# Tuning a minibinder against NADH-quinone oxidoreductase subunit I

The target is NADH-quinone oxidoreductase subunit I from Paraclostridium bifermentans, or possibly one domain of it.

Target sequence: MDNIIQKIIEIHSKLTLKVANTKVLKKIAKLHGNVINDYSKCIYCNICENKCPIGAIKVEPILLQWNIDNDKCLRCLKCIKYCPKGSISLNKNK

Starting binder, 92 residues: SERMLARKILRKVLREIKKMVPPGKKPSLKQVNKAITKVFQKNLDISVGAARIIIETGAIIVKYGMMNEEYLLDYLDEMMAEMEAAEAAAHQ

Modelled complex:
Amino acid sequence: MDNIIQKIIEIHSKLTLKVANTKVLKKIAKLHGNVINDYSKCIYCNICENKCPIGAIKVEPILLQWNIDNDKCLRCLKCIKYCPKGSISLNKNK
Amino acid sequence: SERMLARKILRKVLREIKKMVPPGKKPSLKQVNKAITKVFQKNLDISVGAARIIIETGAIIVKYGMMNEEYLLDYLDEMMAEMEAAEAAAHQ
């Protein structure tokens, strides 16, 4: 059951990327909330930047900066899935 | 130990920077960032504290153009010791 759910999430993320460039679909994506980072857990490895299909995340270790453009973000959740420290989460309604 | 892992990872970062930077040139912020992220992606068990200290060595490299391995390893050792001492005091 968890393997089926994981596959559905992966298929959904690919479909979301393919069709989510319209204003309507971006508004629907924002209803899931905002992606945030707890940088007390972050090592600035930039895996999240590499996994982001739309380039919404920028990581600069030397500057200790992690930034996301939540207006571009497709809420595909790959950054959350692949973060090795679990520092990234989806903050709904806030 | 965590210190020995951190030392190994810092050496890997320095080697990556040397691959990117031609002899006689100073490492740029972009080059050092790229080296750090590349090495950290292959060494995910590094602690947040150790990662921050290695990032600080990267800032030193960019600011001063300095790649002396012995100095940077000594800096890391000192900062790791300070971090460990602070953590021990907080748990007592």
């Amino acid at each position: 059951m968890d393997n089926i759910i994981q596959k559905i999430i992966e298929i959904h993320s690919k479909l979301t990327l393919k069709v989510a460039n319209t204003k309507v679909l971006k508004k629907i994506a924002k209803l899931h909330g905002n992606v945030i980072n707890d940088y007390s857990k972050c090592i600035y490895c930039n895996i999240c930047e590499n996994k982001c299909p739309i380039g919404a995340i920028k990581v600069e270790p030397i500057l200790l900066q992690w930034n996301i453009d939540n207006d571009k973000c497709l809420r595909c959740l790959k950054c959350i899935k692949y973060c090795p420290k679990g520092s990234i989460s989806l903050n709904k309604n806030k | 130990s965590e210190r020995m892992l951190a030392r190994k990872i810092l050496r890997k970062v320095l080697r990556e920077i040397k691959k990117m930077v031609p002899p006689g040139k100073k490492p740029s912020l972009k080059q050092v960032n790229k080296a750090i992220t590349k090495v950290f992606q292959k060494n995910l068990d590094i602690s947040v504290g150790a990662a921050r200290i290695i990032i600080e060595t990267g800032a030193i490299i960019v600011k001063y153009g300095m790649m002396n391995e012995e100095y940077l390893l000594d800096y890391l050792d000192e900062m790791m010791a300070e971090m460990e001492a602070a953590e021990a005091a907080a748990h007592q």

The site on the target takes in a loop from Y39 to N46, the adjoining I47, a largely hydrophobic stretch from V59 to L64, and a loop bearing P84 and K85. The binder meets it with helix 2, helix 3 and the loop between them. All structures and binding effects here are computed judgements of a predicted interface, not measurements. Every mutation is in the binder, and each mutant is built on and compared with the best design so far.

## L29E, K42E, L44V and E87Q

Q: How would binding shift if the binder took on L29E, K42E, L44V and E87Q?

A: It is predicted to strengthen, and all four carry forward. In the binder's loop, the smaller V44 keeps leucine's contact with target P84 and its backbone hydrogen bond to target K85, while binder I46 newly reaches target I43. Valine may let the loop settle better, though its effect is not isolated. On helix 2, E29 still touches target I62 and L63, despite the like charge of target E60 nearby. Binder positions 42 and 87 make no lasting contact.

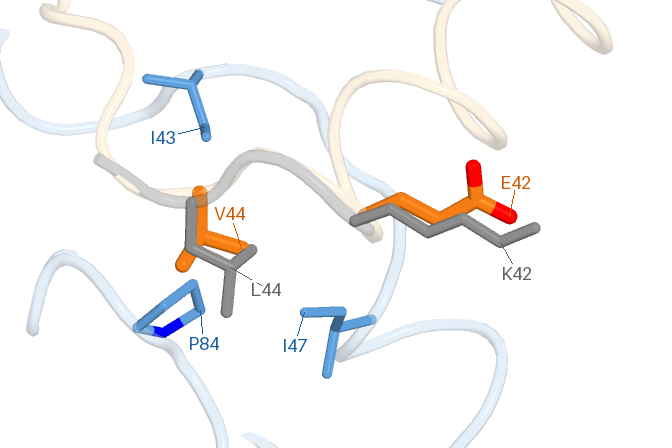
L44V and K42E are shown with target I43, I47 and P84, with old side chains gray, new ones orange and target residues blue. Each close-up shows one of several predicted models, with close polar atoms joined by dashes; some don't hold up in repeat predictions, and the text doesn't count them.

## F40Y, V48Q and I55L

Q: Suppose F40Y, V48Q and I55L were present. Would this be a poorer binder?

A: Yes, a far poorer one is predicted, with no reliable placement. Binder F40 had rested against target C45, V48 against target S40 and K41, and I55 against target Y44, P61 and L64. Added polarity at the first two positions, or altered branching at the third, could spoil that fit.

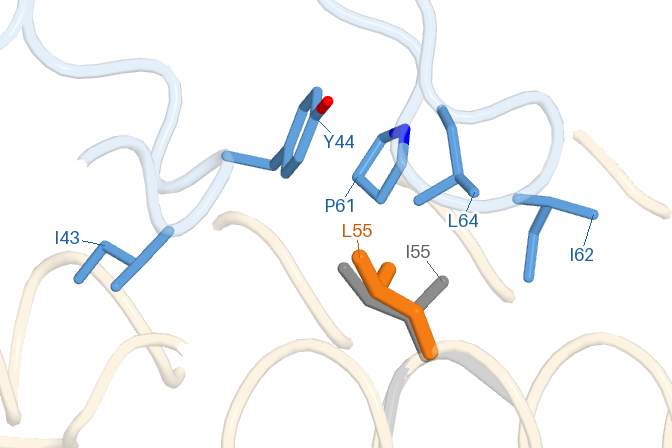
I55L is overlaid on the earlier pose beside target Y44, P61 and L64.

## T37M, D45E and A59G

Q: What would T37M, D45E and A59G do to complex formation?

A: It is predicted to be favoured, and this becomes the best design so far. On helix 2, M37 keeps threonine's contacts with target C45, N46 and P61 and extends to target V59. That longer hydrophobic reach is a plausible but unproven cause. Binder positions 45 and 59 only graze target K85 and I62, respectively, before and after.

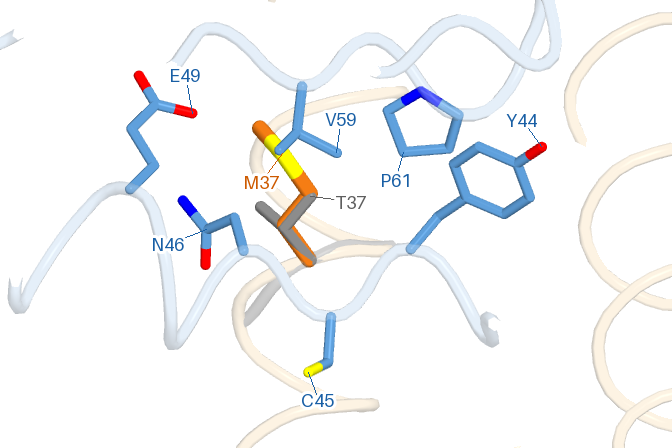
T37M is shown among target C45, N46, V59 and P61.

## E29D, E45V and S47R

Q: Which direction does binding move with E29D, E45V and S47R?

A: Sharply downward in the prediction, leaving the pose uncertain. Binder E29 had leaned on target I62, which the shorter aspartate may struggle to reach. The loop residues E45 and S47 had only brushed target K85 and I43, so lost contacts explain little there.

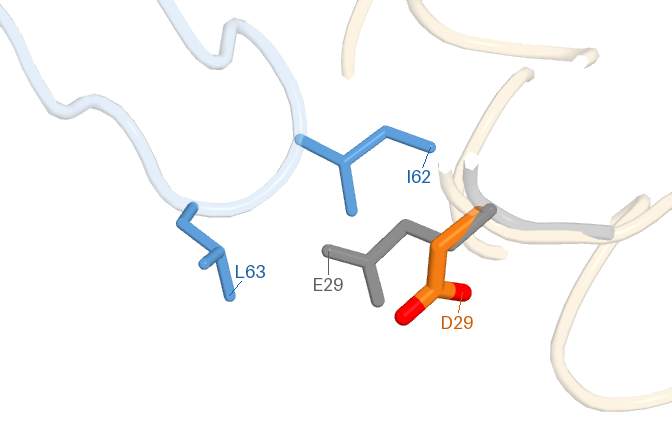
E29D is overlaid on the earlier pose beside target I62 and L63.

## E29D and N33Q

Q: Could E29D and N33Q give the binder a tighter hold?

A: No, a much looser hold is predicted, without a settled pose. On helix 2, N33 had fitted against target E60, P61 and I62 and hydrogen-bonded to the I62 backbone. Glutamine's extra carbon may misplace the amide. E29D, beside target I62, is also a suspect, since both mutants carrying it fare badly.

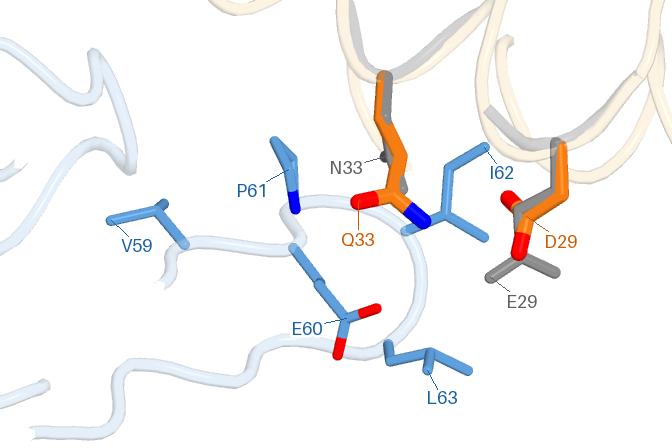
N33Q and E29D are overlaid on the earlier pose near target E60, P61 and I62.

## M37Y, S47A and R52Y

Q: How would binding shift with M37Y, S47A and R52Y?

A: It is expected to weaken greatly, and no dependable complex emerges. A rigid ring may not fit where binder M37 lay against target C45, N46, V59 and P61. On helix 3, R52 had touched target Y44 and hydrogen-bonded to the target Y39 backbone, a reach tyrosine may not reproduce. Binder S47 had only skimmed target I43.

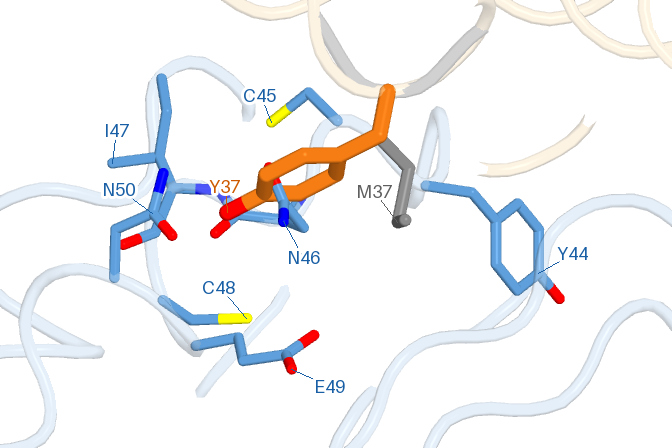
M37Y is overlaid on the earlier pose near target C45, N46 and I47.

## N33Y, I36F, F40L and G58L

Q: Suppose N33Y, I36F, F40L and G58L were present. Would binding be poorer?

A: Yes, it is computed to be far poorer, with the placement unresolved. Binder N33, I36 and, marginally, G58 had faced target P61 or I62, so enlarging all three may crowd that patch. F40L also shrinks a side chain that had covered target I43 and C45.

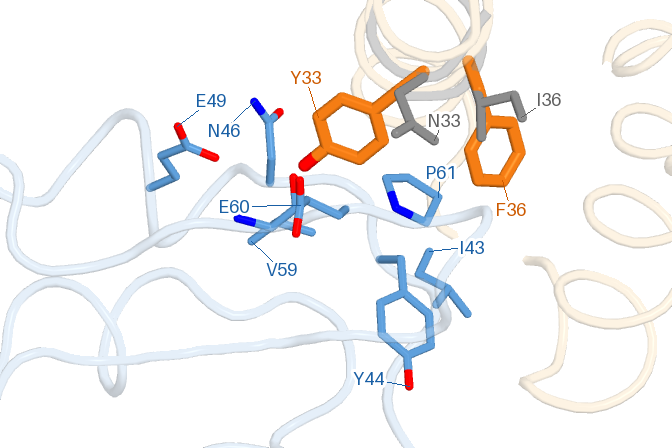
N33Y and I36F are overlaid on the earlier pose near target V59, E60 and P61.

## A51S, I55E and G59D

Q: What would A51S, I55E and G59D do to complex formation?

A: It is predicted to be strongly disfavoured, and the binder adopts a different pose. On helix 3, position 51 loses target I43, and position 55 exchanges target Y44, P61 and L64 for target K18. Binder D59 meets target K18, V19 and A20, hydrogen-bonding to the A20 backbone. Burying carboxylates is costly, which may drive this helix off its hydrophobic patch.

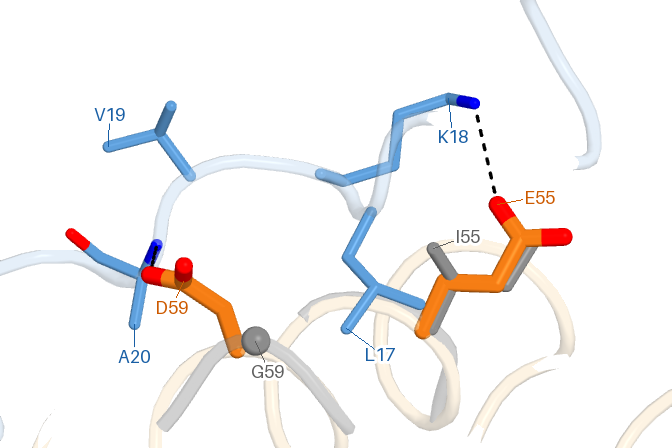
I55E and G59D are shown near target K18, V19 and A20, with the earlier binder laid onto the mutant's pose.

## N33Y, M37Q, F40D and I55L

Q: Which direction does binding move with N33Y, M37Q, F40D and I55L?

A: Steeply downward, as modelled, with no clear docking. Binder N33, M37 and I55 had all touched target P61, and each changes shape or polarity. F40D puts a charge where a ring had met target I43 and C45. N33Y and I55L both appear in earlier poor mutants, though never alone.

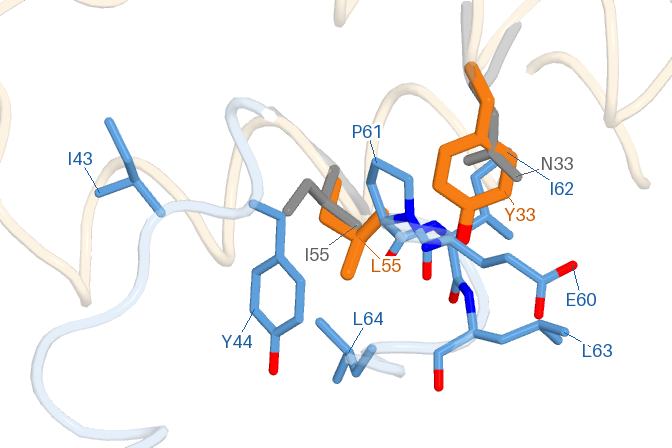
I55L and N33Y are overlaid on the earlier pose near target Y44, P61 and I62.

## Q41N and A51D

Q: Could Q41N and A51D tighten the binder's hold?

A: No, the predicted hold is far looser and the pose unreliable. On helix 2, Q41 had lain along target C45 and I47 and hydrogen-bonded to target N46, and asparagine may fall short. A51D brings bulk and charge to where a methyl group had met the hydrophobic target I43. Either could be responsible.

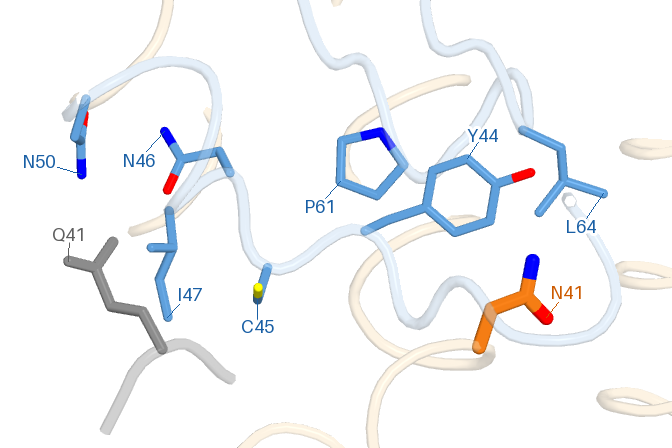
Q41N is overlaid on the earlier pose beside target C45, N46 and I47.

## E29K and I55V

Q: How would binding shift if the binder took on E29K and I55V?

A: It is predicted to weaken severely, with no trustworthy pose. E29K removes a like charge near target E60, so simple electrostatics does not explain the result. Valine, one carbon smaller than binder I55, may leave a gap against target Y44, P61 and L64, but the two effects cannot be separated.

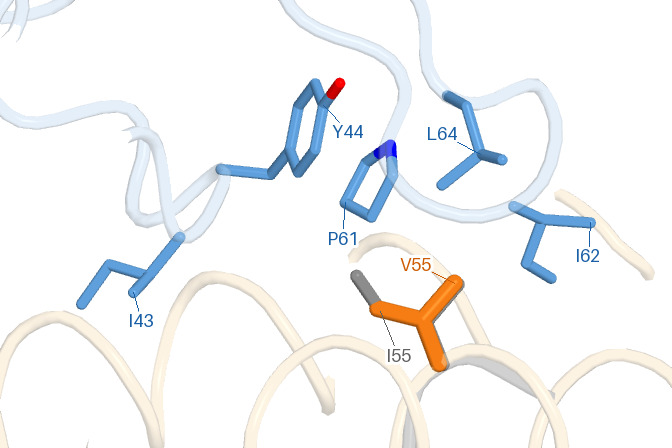
I55V is shown with target Y44, P61 and L64.

## M37N and V44L

Q: Suppose M37N and V44L were present. Would this be a poorer binder?

A: Yes, a much poorer one is expected, and its position is uncertain. Asparagine lacks the hydrophobic reach that took binder M37 to target V59. V44L restores the starting residue beside target P84. Since leucine there is compatible with the starting pose, suspicion leans toward M37N.

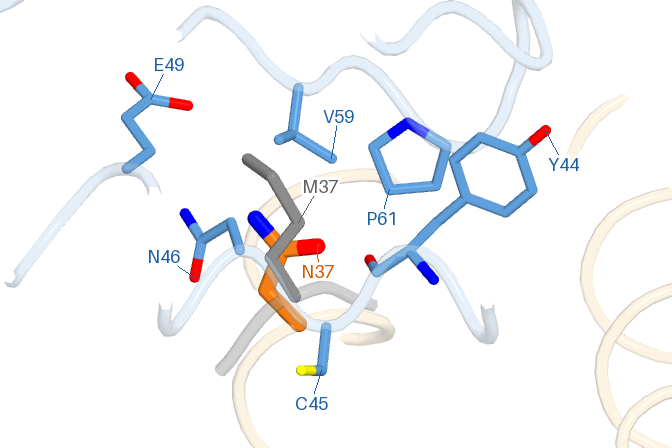
M37N is shown with target C45, N46, V59 and P61.

## K12E, E29L, V44L and T57V

Q: What would K12E, E29L, V44L and T57V do to complex formation?

A: It is predicted to be disfavoured, which the contacts do not explain. Binder L29 keeps target I62, adds target L63 and removes the like charge near target E60. Binder L44 keeps target P84 and K85 and adds target I47. Binder positions 12 and 57 make no lasting contact either way. More contact need not mean a better design.

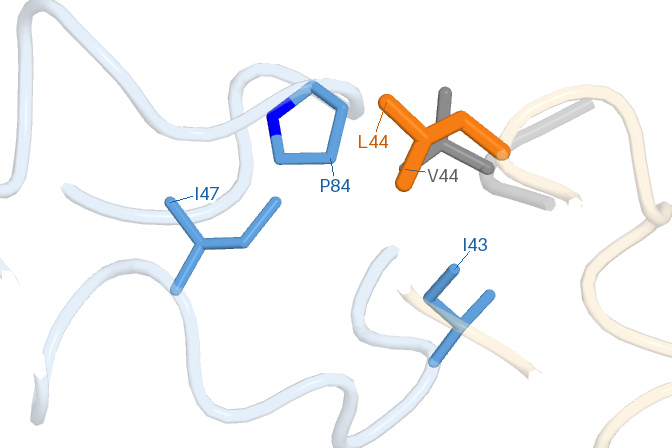
V44L is shown with target I43, I47 and P84.

## V44P, G58A and K63E

Q: Which direction does binding move with V44P, G58A and K63E?

A: Far downward in the prediction, with no settled placement. Binder V44 had touched target P84 and made a backbone hydrogen bond to target K85. Proline restricts the backbone and lacks an amide hydrogen, so it may distort this pairing. On helix 3, G58 had only grazed target I62, and K63 had no regular partner.

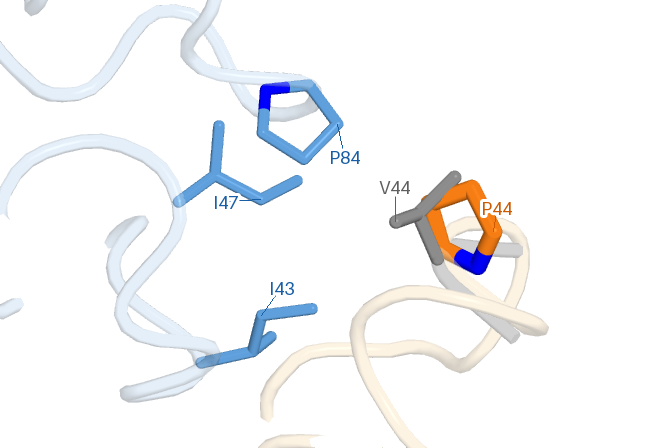
V44P is shown beside target I43, I47 and P84.

## N33H, I36L, V44F and R52L

Q: Could N33H, I36L, V44F and R52L give a tighter hold?

A: No, the computed hold is much looser, and the complex is poorly defined. Binder N33 and R52 had hydrogen-bonded to the target backbone at I62 and Y39. Histidine has a different geometry, and leucine's side chain cannot hydrogen-bond. I36L and V44F may also upset the fit against target P61 and P84.

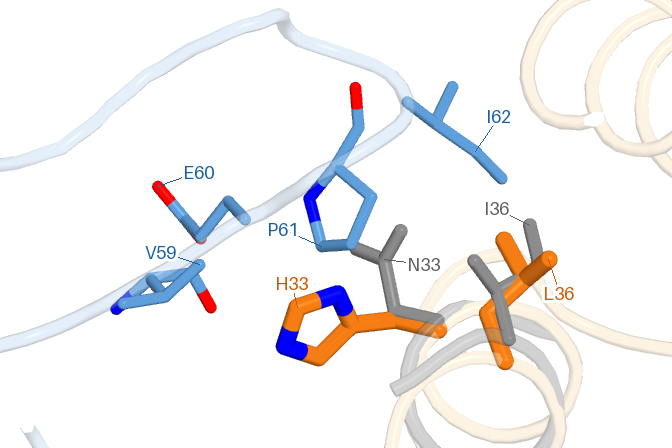
N33H and I36L are overlaid on the earlier pose near target E60, P61 and I62.

## K12E and V44E

Q: How would binding shift with K12E and V44E?

A: It is predicted to weaken greatly, leaving no convincing pose. V44E replaces a nonpolar contact on target P84 with a carboxylate, and the nearby target K85 apparently does not compensate. Binder K12, on helix 1, had no lasting target contact, but both mutants carrying K12E do worse, so it may contribute.

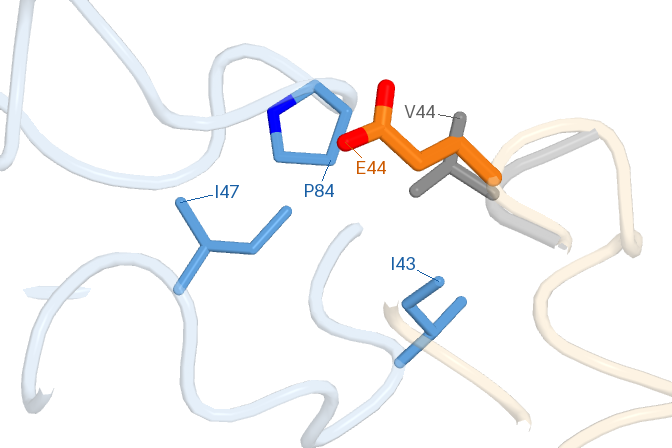
V44E is overlaid on the earlier pose beside target I43, I47 and P84.

## F40M and M79K

Q: Suppose F40M and M79K were present. Would this be a poorer binder?

A: No, a better one is predicted, and both mutations are kept. On helix 2, M40 retains phenylalanine's contact with target C45 but loses target I43, while position 79 on helix 4 has no regular target partner. The contacts alone do not explain the gain. Flexible, nonpolar methionine may fit more comfortably, or K79 may act indirectly.

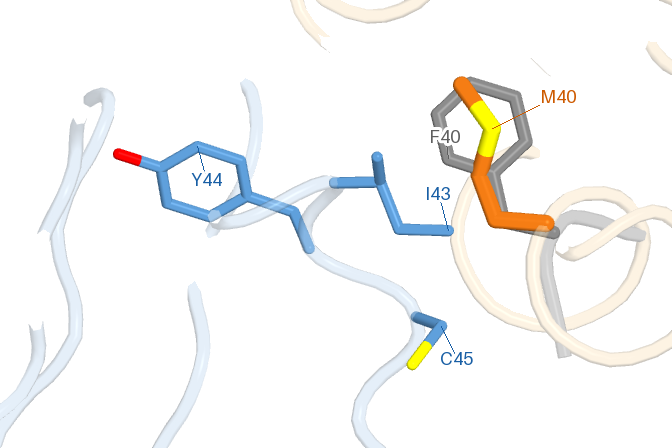
F40M is shown with target I43, Y44 and C45.

## The resulting design

The F40M and M79K mutant is the overall best, predicted to bind far better than the start and with a confidently modelled interface. It carries L29E, T37M, F40M, K42E, L44V, D45E, A59G, M79K and E87Q.

Final sequence: SERMLARKILRKVLREIKKMVPPGKKPSEKQVNKAIMKVMQENVEISVGAARIIIETGGIIVKYGMMNEEYLLDYLDEKMAEMEAAQAAAHQ

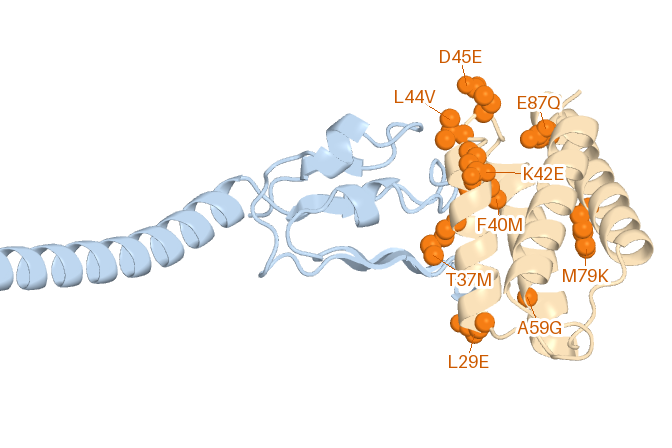
The final complex is shown with the target pale blue, the binder pale orange and side chains that differ from the start as orange spheres.

## What this target wants from a binder

Every mutant combines mutations, so preferences at single positions are inferences. The predictions favour nonpolar binder side chains around target P61 and I62: V32, I36, a long, flexible M37, and I55, which also meets target Y44 and L64. They favour binder M40 against target C45, a small A51 against target I43, and a compact V44 against target P84. Binder V48 covers target S40 and K41, and binder E29 is accommodated beside target I62 despite its charge.

The favoured designs also keep their hydrogen bonds. Binder N33 bonds to the target I62 backbone, Q41 to target N46 and the C45 backbone, and R52 to the target Y39 backbone. The binder's own backbone at V44 and I46 bonds to target K85.

The predictions argue against acidic residues at binder positions 40, 44, 51 and 55, aromatic rings at 33, 36, 37 and 44, proline at 44, aspartate at 29, and replacing N33, Q41 or R52. Even conservative swaps deserve caution, since every mutant with leucine or valine in place of binder I55 is predicted to bind far worse.